# Mutating a minibinder against Blc

The target is the bacterial outer membrane lipoprotein Blc.

Target sequence: MQPITAFDLNRYLGKWYEIARIDHSFERGLVQTSAEYSRNDDGTVQVKNRGYNPEKATWKESIGKAKFLGAPTTAALKVSFFGPFYGGYNVVYLDESYENALVIGSNLDYFWLLSRSPAMDAEKYNALMMKAGAMGVDVSKVLKVPQGK

Starting minibinder sequence: DLKKLIKKVTKSIKKAIKKNPNKKDTLKFSLDFEGSTISFSIDPNGEFSASGDGERDAEDGEVVMEVIRDLWKNR

Here is the predicted structure of the unmutated complex.
Amino acid sequence: MQPITAFDLNRYLGKWYEIARIDHSFERGLVQTSAEYSRNDDGTVQVKNRGYNPEKATWKESIGKAKFLGAPTTAALKVSFFGPFYGGYNVVYLDESYENALVIGSNLDYFWLLSRSPAMDAEKYNALMMKAGAMGVDVSKVLKVPQGK
Amino acid sequence: DLKKLIKKVTKSIKKAIKKNPNKKDTLKFSLDFEGSTISFSIDPNGEFSASGDGERDAEDGEVVMEVIRDLWKNR
């Protein structure tokens, strides 16, 4: 599986809803999760993640910084939310309209399906899960995220 | 190695707490690990930050944050 090429960061900026994930401690229990990307003044990418914790009735927000590993036209980045600790961020699928994306982190256990819309019809969802499975993602681990719409 | 990092973090934060037990102050401590310095700051509201050279796995950072949170909370 390889990060996409011909990547245009300017078109990727803005808000993305997290439609599905493989769950990890940093967002376990969170719903209505989203990520917003913008440019920092130093040329890096700001990553603003938000999610709602229904057990605590509170919103959680995390601010991180992403850097391209190589050319900015290849969607392979590293992201940190806490000092010198980085994880991988690889866009491995992105439709031509920049509406839906599949992201794989440092390895196949770190997976997200992102969309500009908080809802996705079942046919599109299933097609993207088939793509993820073909790339080696264990789709049985994937959690569909309630977005409230 | 994560076990060694946890030991150093635990030692450093315990030393910092002992040196400044005032819960209204920002708690700051640092450590040297694998050729680089990692610095931590925890304000009185419990918000954590870290800075440092080098690049480490994010999963190790999650464990370190939990260790710091537990020790700070139970100080």
């Amino acid at each position: 599986m390889q990060p996409i090429t011909a990547f245009d960061l300017n078109r990727y900026l803005g808000k993305w809803y997290e439609i599905a994930r493989i769950d990890h401690s940093f967002e376990r229990g969170l719903v209505q999760t989203s990520a917003e990307y913008s440019r920092n003044d130093d040329g890096t990418v700001q990553v603003k993640n938000r999610g709602y914790n229904p057990e605590k009735a509170t919103w959680k927000e995390s601010i991180g910084k992403a850097k391209f590993l190589g050319a900015p036209t290849t969607a392979a980045l590293k992201v940190s939310f806490f000092g010198p600790f980085y994880g991988g961020y690889n866009v491995v699928y992105l439709d031509e309209s920049y509406e839906n994306a599949l992201v794989i982190g440092s390895n196949l256990d770190y997976f997200w399906l992102l969309s500009r819309s908080p809802a996705m019809d079942a046919e599109k969802y299933n097609a993207l899960m088939m793509k993820a499975g073909a790339m080696g993602v264990d789709v049985s681990k994937v959690l569909k995220v309630p977005q409230g719409k | 190695d994560l076990k060694k990092l946890i030991k150093k973090v635990t030692k450093s934060i315990k030393k910092a707490i002992k040196k400044n037990p005032n819960k209204k102050d920002t708690l700051k401590f640092s450590l040297d690990f694998e050729g680089s310095t990692i610095s931590f700051s925890i304000d009185p509201n419990g918000e954590f930050s870290a800075s440092g050279d080098g690049e480490r796995d994010a999963e190790d950072g999650e464990v370190v944050m939990e260790v710091i949170r537990d020790l700070w909370k139970n100080r």

All structures and binding effects described here are inferred by computation, not observed in experiments.

## R56Q/E59Y

Does the binder mutation pair R56Q/E59Y cost any binding?

Prediction: Yes, a great deal. In the template (the best design so far), loop residue R56 packs against target F85 and forms backbone hydrogen bonds with P84 and Y86. E59, in the binder's second helix, hydrogen-bonds to target Y110. The variant gives up both charged side chains and has no reliable docking pose, so neither mutation can be singled out. The starting design remains the template.

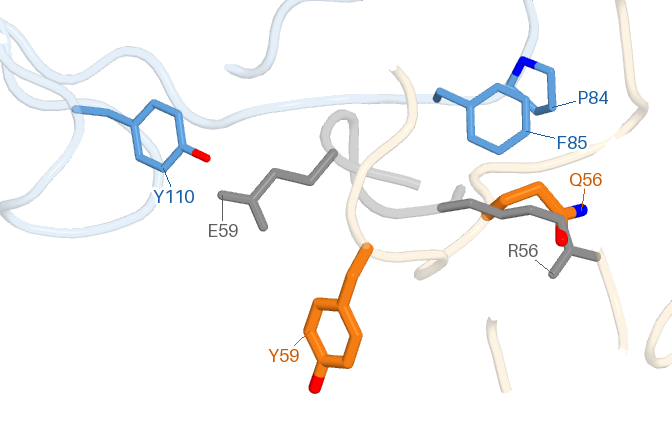
R56Q/E59Y laid onto the template's pose near target P84, F85 and Y110, with old side chains gray, new ones orange and target residues blue. Dashes in these pictures mark polar contacts in a single prediction; the text follows the consensus of the predictions, so the two can differ.

## A50Y

Does A50Y loosen the binder's hold on the target?

Prediction: Yes, severely. A50, on the binder's third strand, rests against target F82 and makes a backbone hydrogen bond with G83. With tyrosine, no convincing complex emerges. Backbone pairing needs a close approach, which a large ring probably obstructs. A50 stays.

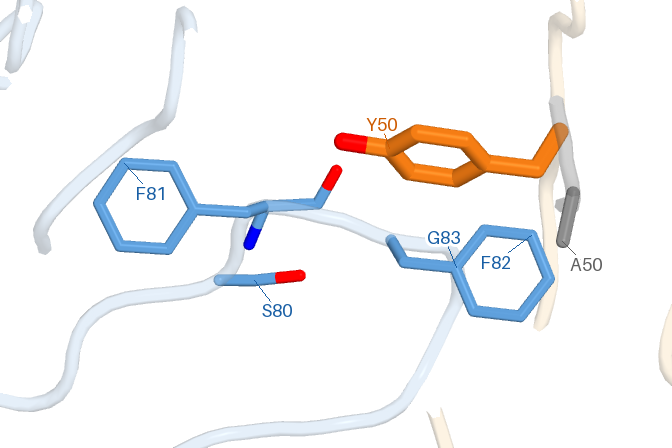
A50Y beside target S80, F81, F82 and G83.

## S51F/G52K

Does S51F/G52K improve or worsen binding?

Prediction: It worsens it greatly. Binder S51, on the third strand, only grazes target G83 and P84, and G52 in the following loop just reaches P84. The variant cannot be placed with confidence, perhaps because there is little room here for larger side chains. Neither mutation is kept.

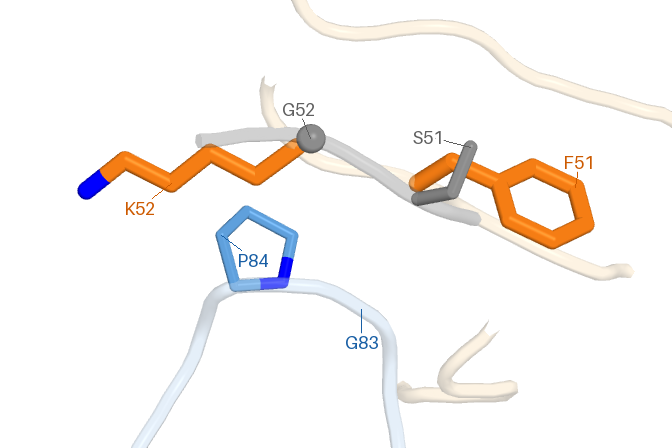
S51F/G52K laid onto the template's pose near target G83 and P84.

## G52L

Is the interaction likely to be reinforced by G52L?

Prediction: No, it is badly undermined. Changing this loop glycine alone is enough to lose a well-defined pose, despite its slight contact with target P84. Glycine permits backbone angles that other residues resist, so the loop may need its flexibility or its small size. Either would also fit the earlier lysine variant. G52 stays.

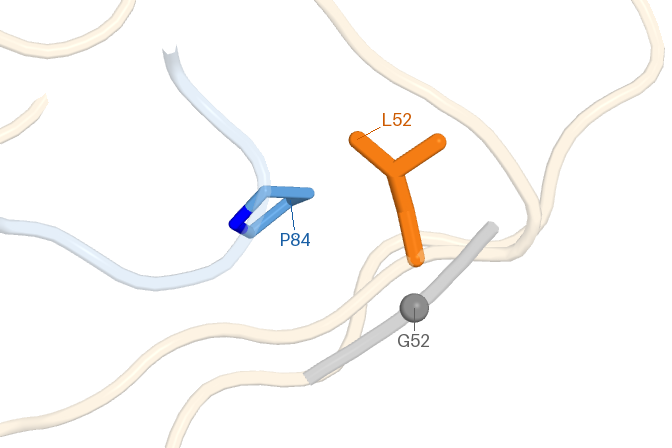
G52L next to target P84.

## S51N/A58S/E59L

Is there a binding cost to S51N/A58S/E59L?

Prediction: Yes, a heavy one. Binder A58, in the second helix, packs on target Y86 and pairs with its backbone. Serine makes that site more polar, leucine at 59 cannot hydrogen-bond to target Y110, and asparagine enlarges position 51. No dependable pose remains to show which matters most, and the template is unchanged.

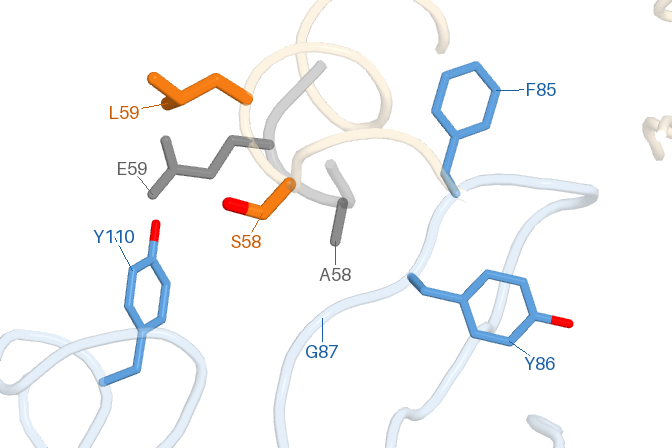
A58S/E59L laid onto the template's pose near target F85, Y86, G87 and Y110.

## E59F/E62L

Does E59F/E62L reduce the binder's grip?

Prediction: Yes, it is reduced. These glutamates in the binder's second helix meet target Y110 and F26, respectively. Hydrophobic replacements might seem suited to aromatic partners, yet the docking becomes uncertain. Losing the hydrogen bond from E59 is a plausible cause, although E59 never changes alone. Both glutamates stay.

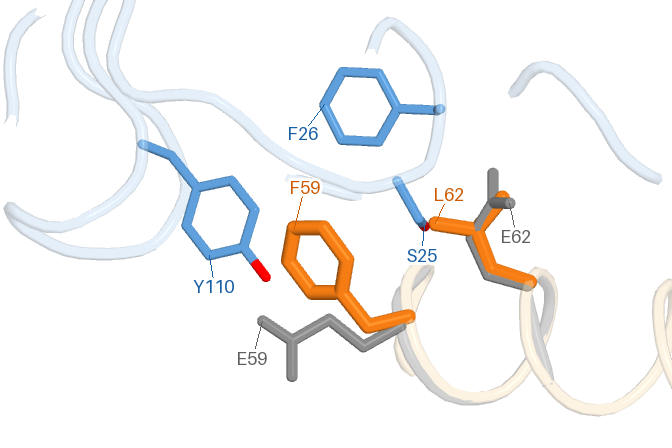
E59F/E62L laid onto the template's pose near target S25, F26 and Y110.

## I13M/M65K

Is binding better or worse with I13M/M65K?

Prediction: Better. Position 13, in the binder's first helix, has no lasting target contact before or after. At 65, in the second helix, lysine packs on target F82 as methionine did. Its hydrocarbon stem can cover a ring while its charged tip stays solvated, but the contacts do not explain the gain or assign it to either mutation. This variant becomes the template.

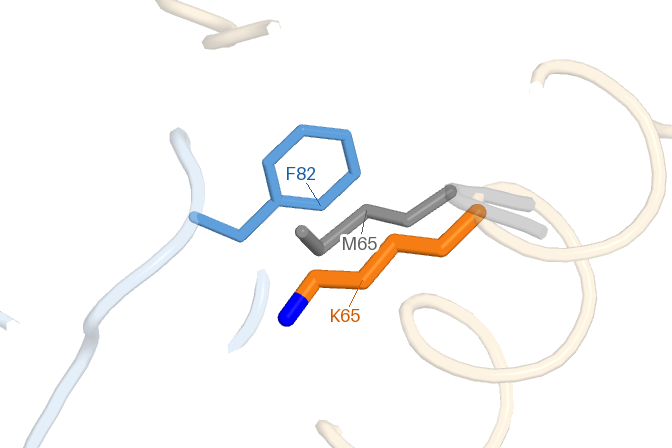
M65K against target F82.

## F40Y/K65D

Should we expect F40Y/K65D to strengthen the interaction?

Prediction: No, it is greatly weakened. Binder F40, on the second strand, and K65 both pack on target F82, and the variant has no trustworthy pose. Tyrosine adds a hydroxyl to a nonpolar contact, while aspartate lacks the long stem shared by methionine and lysine. Either could be responsible, and neither is kept.

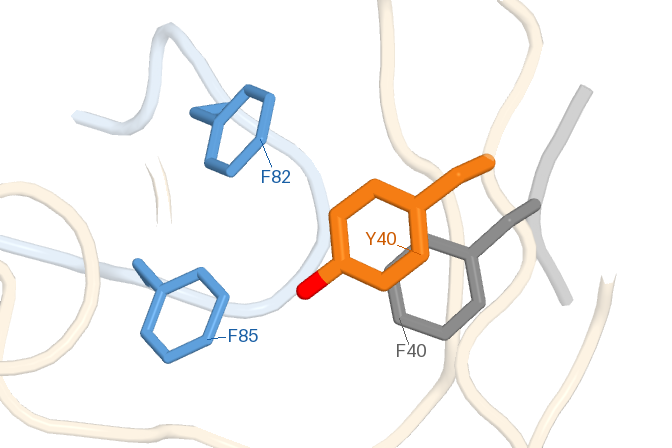
F40Y near target F82 and F85.

## F48Y/A58I/V64I

Does F48Y/A58I/V64I sacrifice any binding?

Prediction: Yes, binding is lost. Binder positions 48 (third strand) and 64 (second helix) go from packing on target F82 to skimming it. I58 keeps the backbone bond to target Y86 but packs on F81 and G87 instead. Binder E59 switches its hydrogen bond from target Y110 to S25, and E62 gains packing on F26. This suggests that the added bulk shifts the helix unfavorably. The template stands.

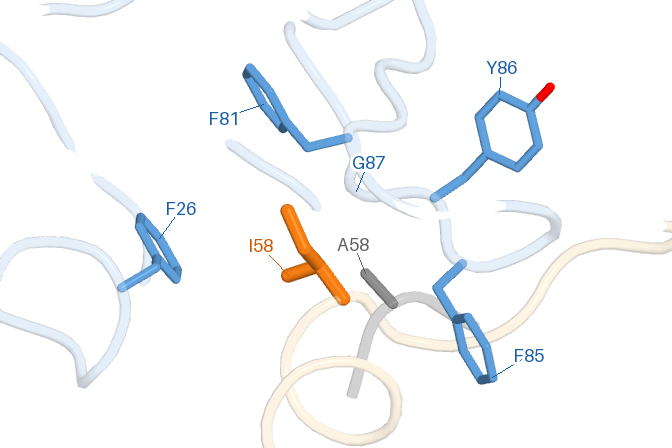
A58I among target F26, F81, F85, Y86 and G87.

## L5A

Does L5A weaken the hold on Blc?

Prediction: Yes, it does. L5, in the binder's first helix, packs on target F85, whereas alanine makes no consistent contact. Because this mutation comes alone, it is good evidence that covering F85 from this position matters. L5 stays.

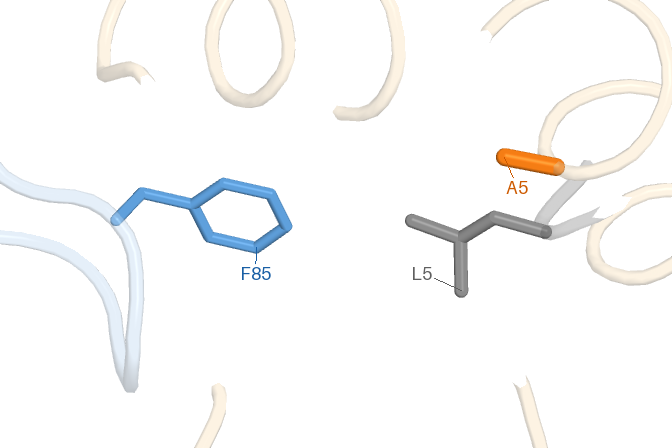
L5A near target F85.

## S49D/G61V

Does S49D/G61V help or harm binding?

Prediction: It harms it greatly. Binder S49, on the third strand, brushes target F82, while G61, in the second helix, lies just within reach of F82 and F85. The variant's placement is unresolved. Valine may crowd the rings, or aspartate may bring an unwelcome charge near them. Both mutations are dropped.

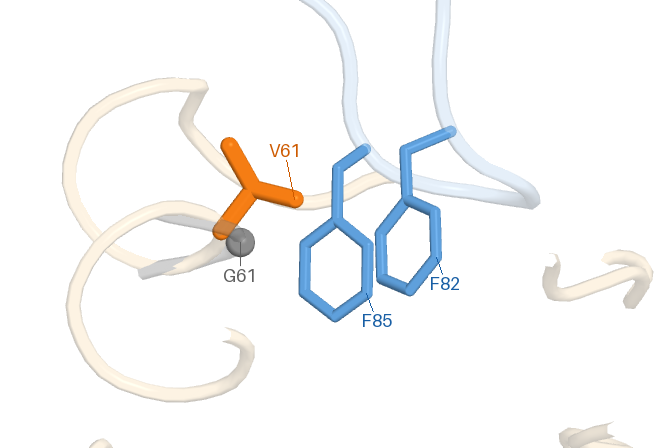
G61V near target F82 and F85.

## F48Q/E55D/I68M

Is F48Q/E55D/I68M likely to reinforce the interaction?

Prediction: Yes, it is reinforced. In the binder's loop, D55 keeps the salt bridge to target K78 but loses glutamate's packing on K78 and Y86. Q48 touches target F82 only lightly where phenylalanine packed, and position 68 in the second helix remains at the fringe of F82. Reduced packing does not explain the gain, though it shows that a ring at 48 is dispensable here. All three mutations enter the template.

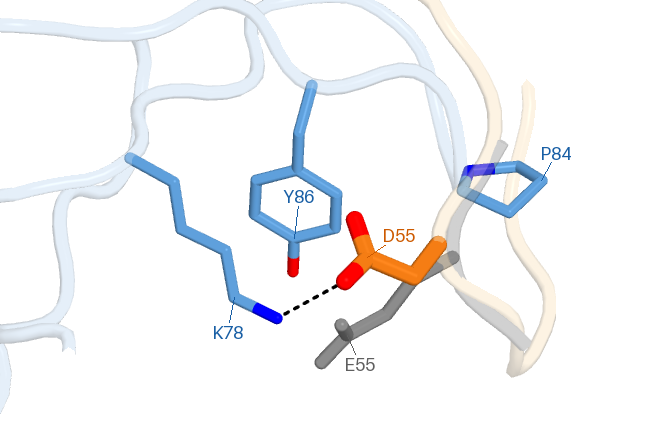
E55D with target K78, P84 and Y86.

## K24Y

Does K24Y cost anything in binding?

Prediction: No cost; binding holds at about the same level. Neither lysine nor tyrosine at this binder loop position makes sustained contact with the target, so the new ring apparently has nothing to engage. The template keeps K24.

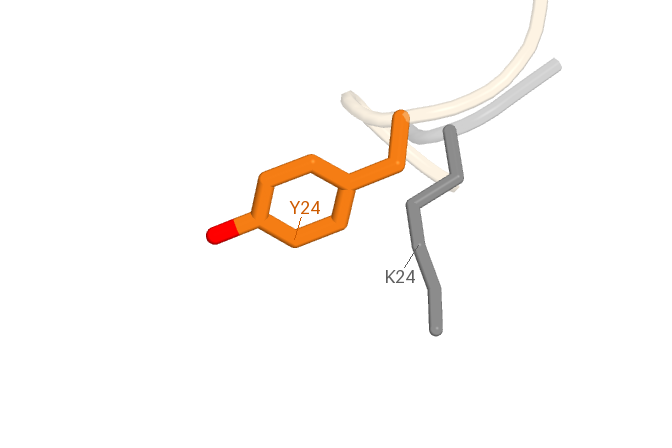
K24Y, with no target residue close enough to draw.

## R56Y

Does R56Y lessen how well the binder holds on?

Prediction: No, the hold becomes firmer. Y56 preserves the backbone hydrogen bonds to target P84 and Y86, and now packs on P84 as well as F85. Aromatic rings stack well against proline, which may explain the benefit. Binder I38 and F40 also gain packing on target F85, and D55 on Y86, while binder D60 loses its packing on F85. The setting for F85 thus becomes more hydrophobic. R56Y is carried forward.

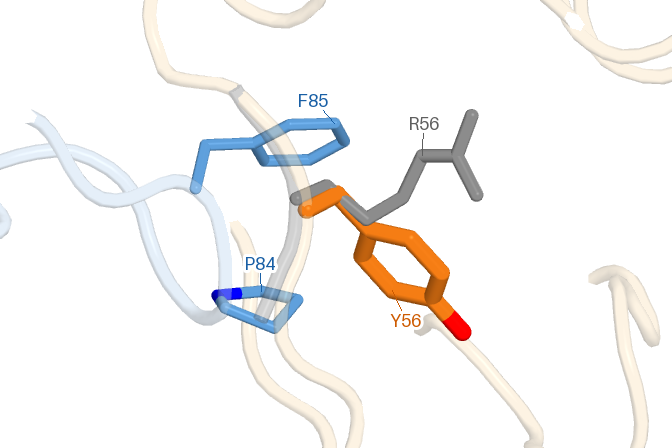
R56Y against target P84 and F85.

## S12A/E66A

Which way does S12A/E66A move binding?

Prediction: Neither way; it looks neutral. Binder positions 12 and 66, in the first and second helices, have no persistent target contacts before or after. Alanine suits helices, but brings no evident advantage here. The template is unchanged.

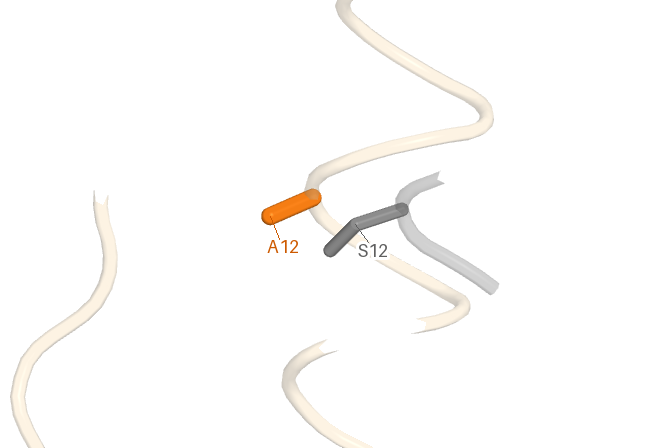
S12A, with no target residue near enough to show.

## L5Q/I38V/A50G

Is the interaction likely to gain from L5Q/I38V/A50G?

Prediction: No, it is severely undermined. Binder Q5 and V38, the latter on the second strand, no longer pack on target F85, though V38 still meets P84. G50 keeps the backbone bond to target G83 but loses F82, and binder D55 loses target Y86. New packing by binder F33 on P84, and by D60 and V64 on F85, apparently cannot compensate. Each mutation removes nonpolar contact, so all may contribute. None is kept.

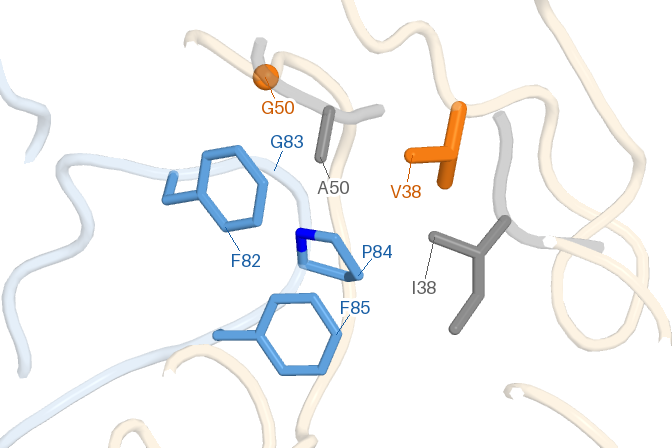
A50G/I38V beside target F82, G83, P84 and F85.

## S49F/D55I/Y56W

Is any binding given up with S49F/D55I/Y56W?

Prediction: Yes, a large amount. Binder I55 cannot form the salt bridge to target K78 and only grazes K78, P84 and Y86. W56 retains tyrosine's contacts, F49 still scarcely meets target F82, and binder I38 loses its packing on target F85. The missing charge pair is the most evident suspect, but the larger rings could also contribute. The template stands.

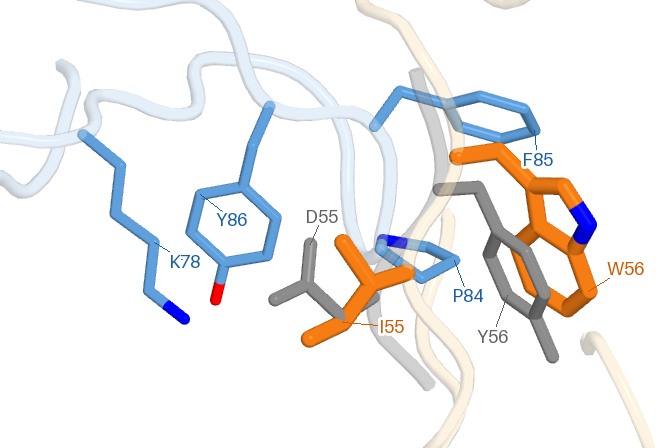
Y56W/D55I with target K78, P84, F85 and Y86.

## Y56F/A58G

Does Y56F/A58G slacken the binder's grip?

Prediction: Yes, the grip is reduced. Binder F56 makes the same contacts as tyrosine. G58 keeps the backbone bond to target Y86 but no longer packs on it, and binder D55 loses its Y86 packing too. Uncovering Y86 may explain the decline, although glycine can also destabilize a helix and the missing hydroxyl at 56 is not tested separately. Neither mutation is adopted.

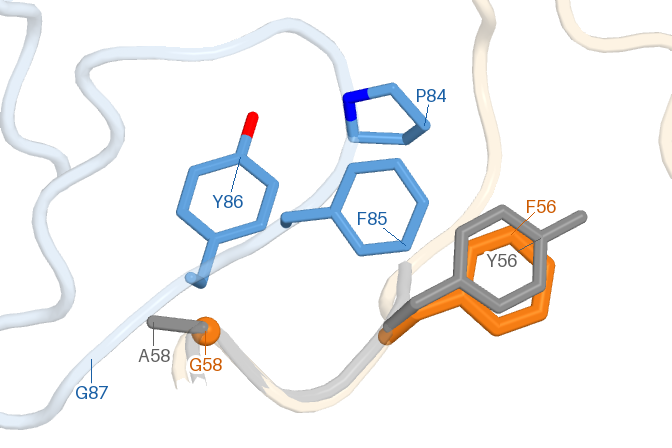
Y56F/A58G beside target P84, F85, Y86 and G87.

## L5Y

Does L5Y improve binding or worsen it?

Prediction: It worsens it. Binder Y5 still packs on target F85, but binder D55 loses its packing on target Y86, and E59 its packing on Y110. The larger ring may nudge the binder out of position. Together with the alanine and glutamine variants, this suggests that position 5 needs leucine's size and nonpolar character. L5 stays.

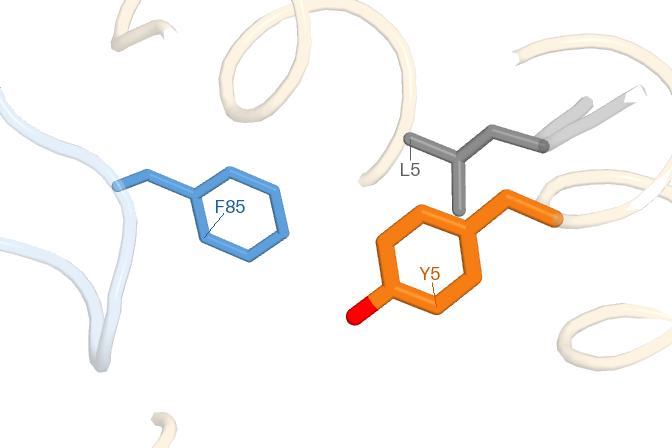
L5Y against target F85.

## The best design and what Blc wants

The best design carries I13M/F48Q/E55D/R56Y/M65K/I68M. It has a confidently modelled interface and is predicted to bind far better than the start.

Final sequence: DLKKLIKKVTKSMKKAIKKNPNKKDTLKFSLDFEGSTISFSIDPNGEQSASGDGDYDAEDGEVVKEVMRDLWKNR

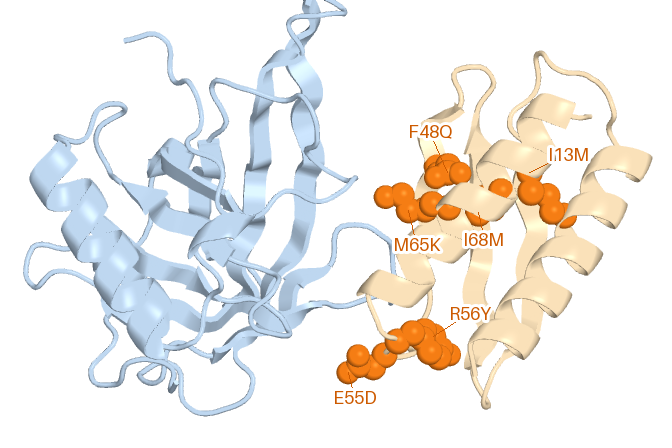
The final complex, with the target pale blue, the binder pale orange and side chains that differ from the start shown as orange spheres.

The predictions favor a close, largely nonpolar fit around the target loop from F82 to Y86. Binder L5, I38, F40 and Y56 surround target F85, with I38 and Y56 also covering P84. Binder F40, A50 and the long stem of K65 meet target F82. Tyrosine at 56 is the only improvement traced to a single mutation.

Backbone hydrogen bonds from binder positions 50, 56 and 58 appear to set the alignment, with alanine favored at 50 and 58 as small but still able to pack. Acidic side chains are favored at 55, for target K78, and at 59, for target Y110, though that evidence comes from combined mutations.

The predictions argue against bulk at 50 and 52, and less directly at 51, 58 and 61. They also disfavor replacing L5, thinning the nonpolar cover on target F82, F85 and Y86, or trading the acids at 55 and 59 for hydrophobic residues.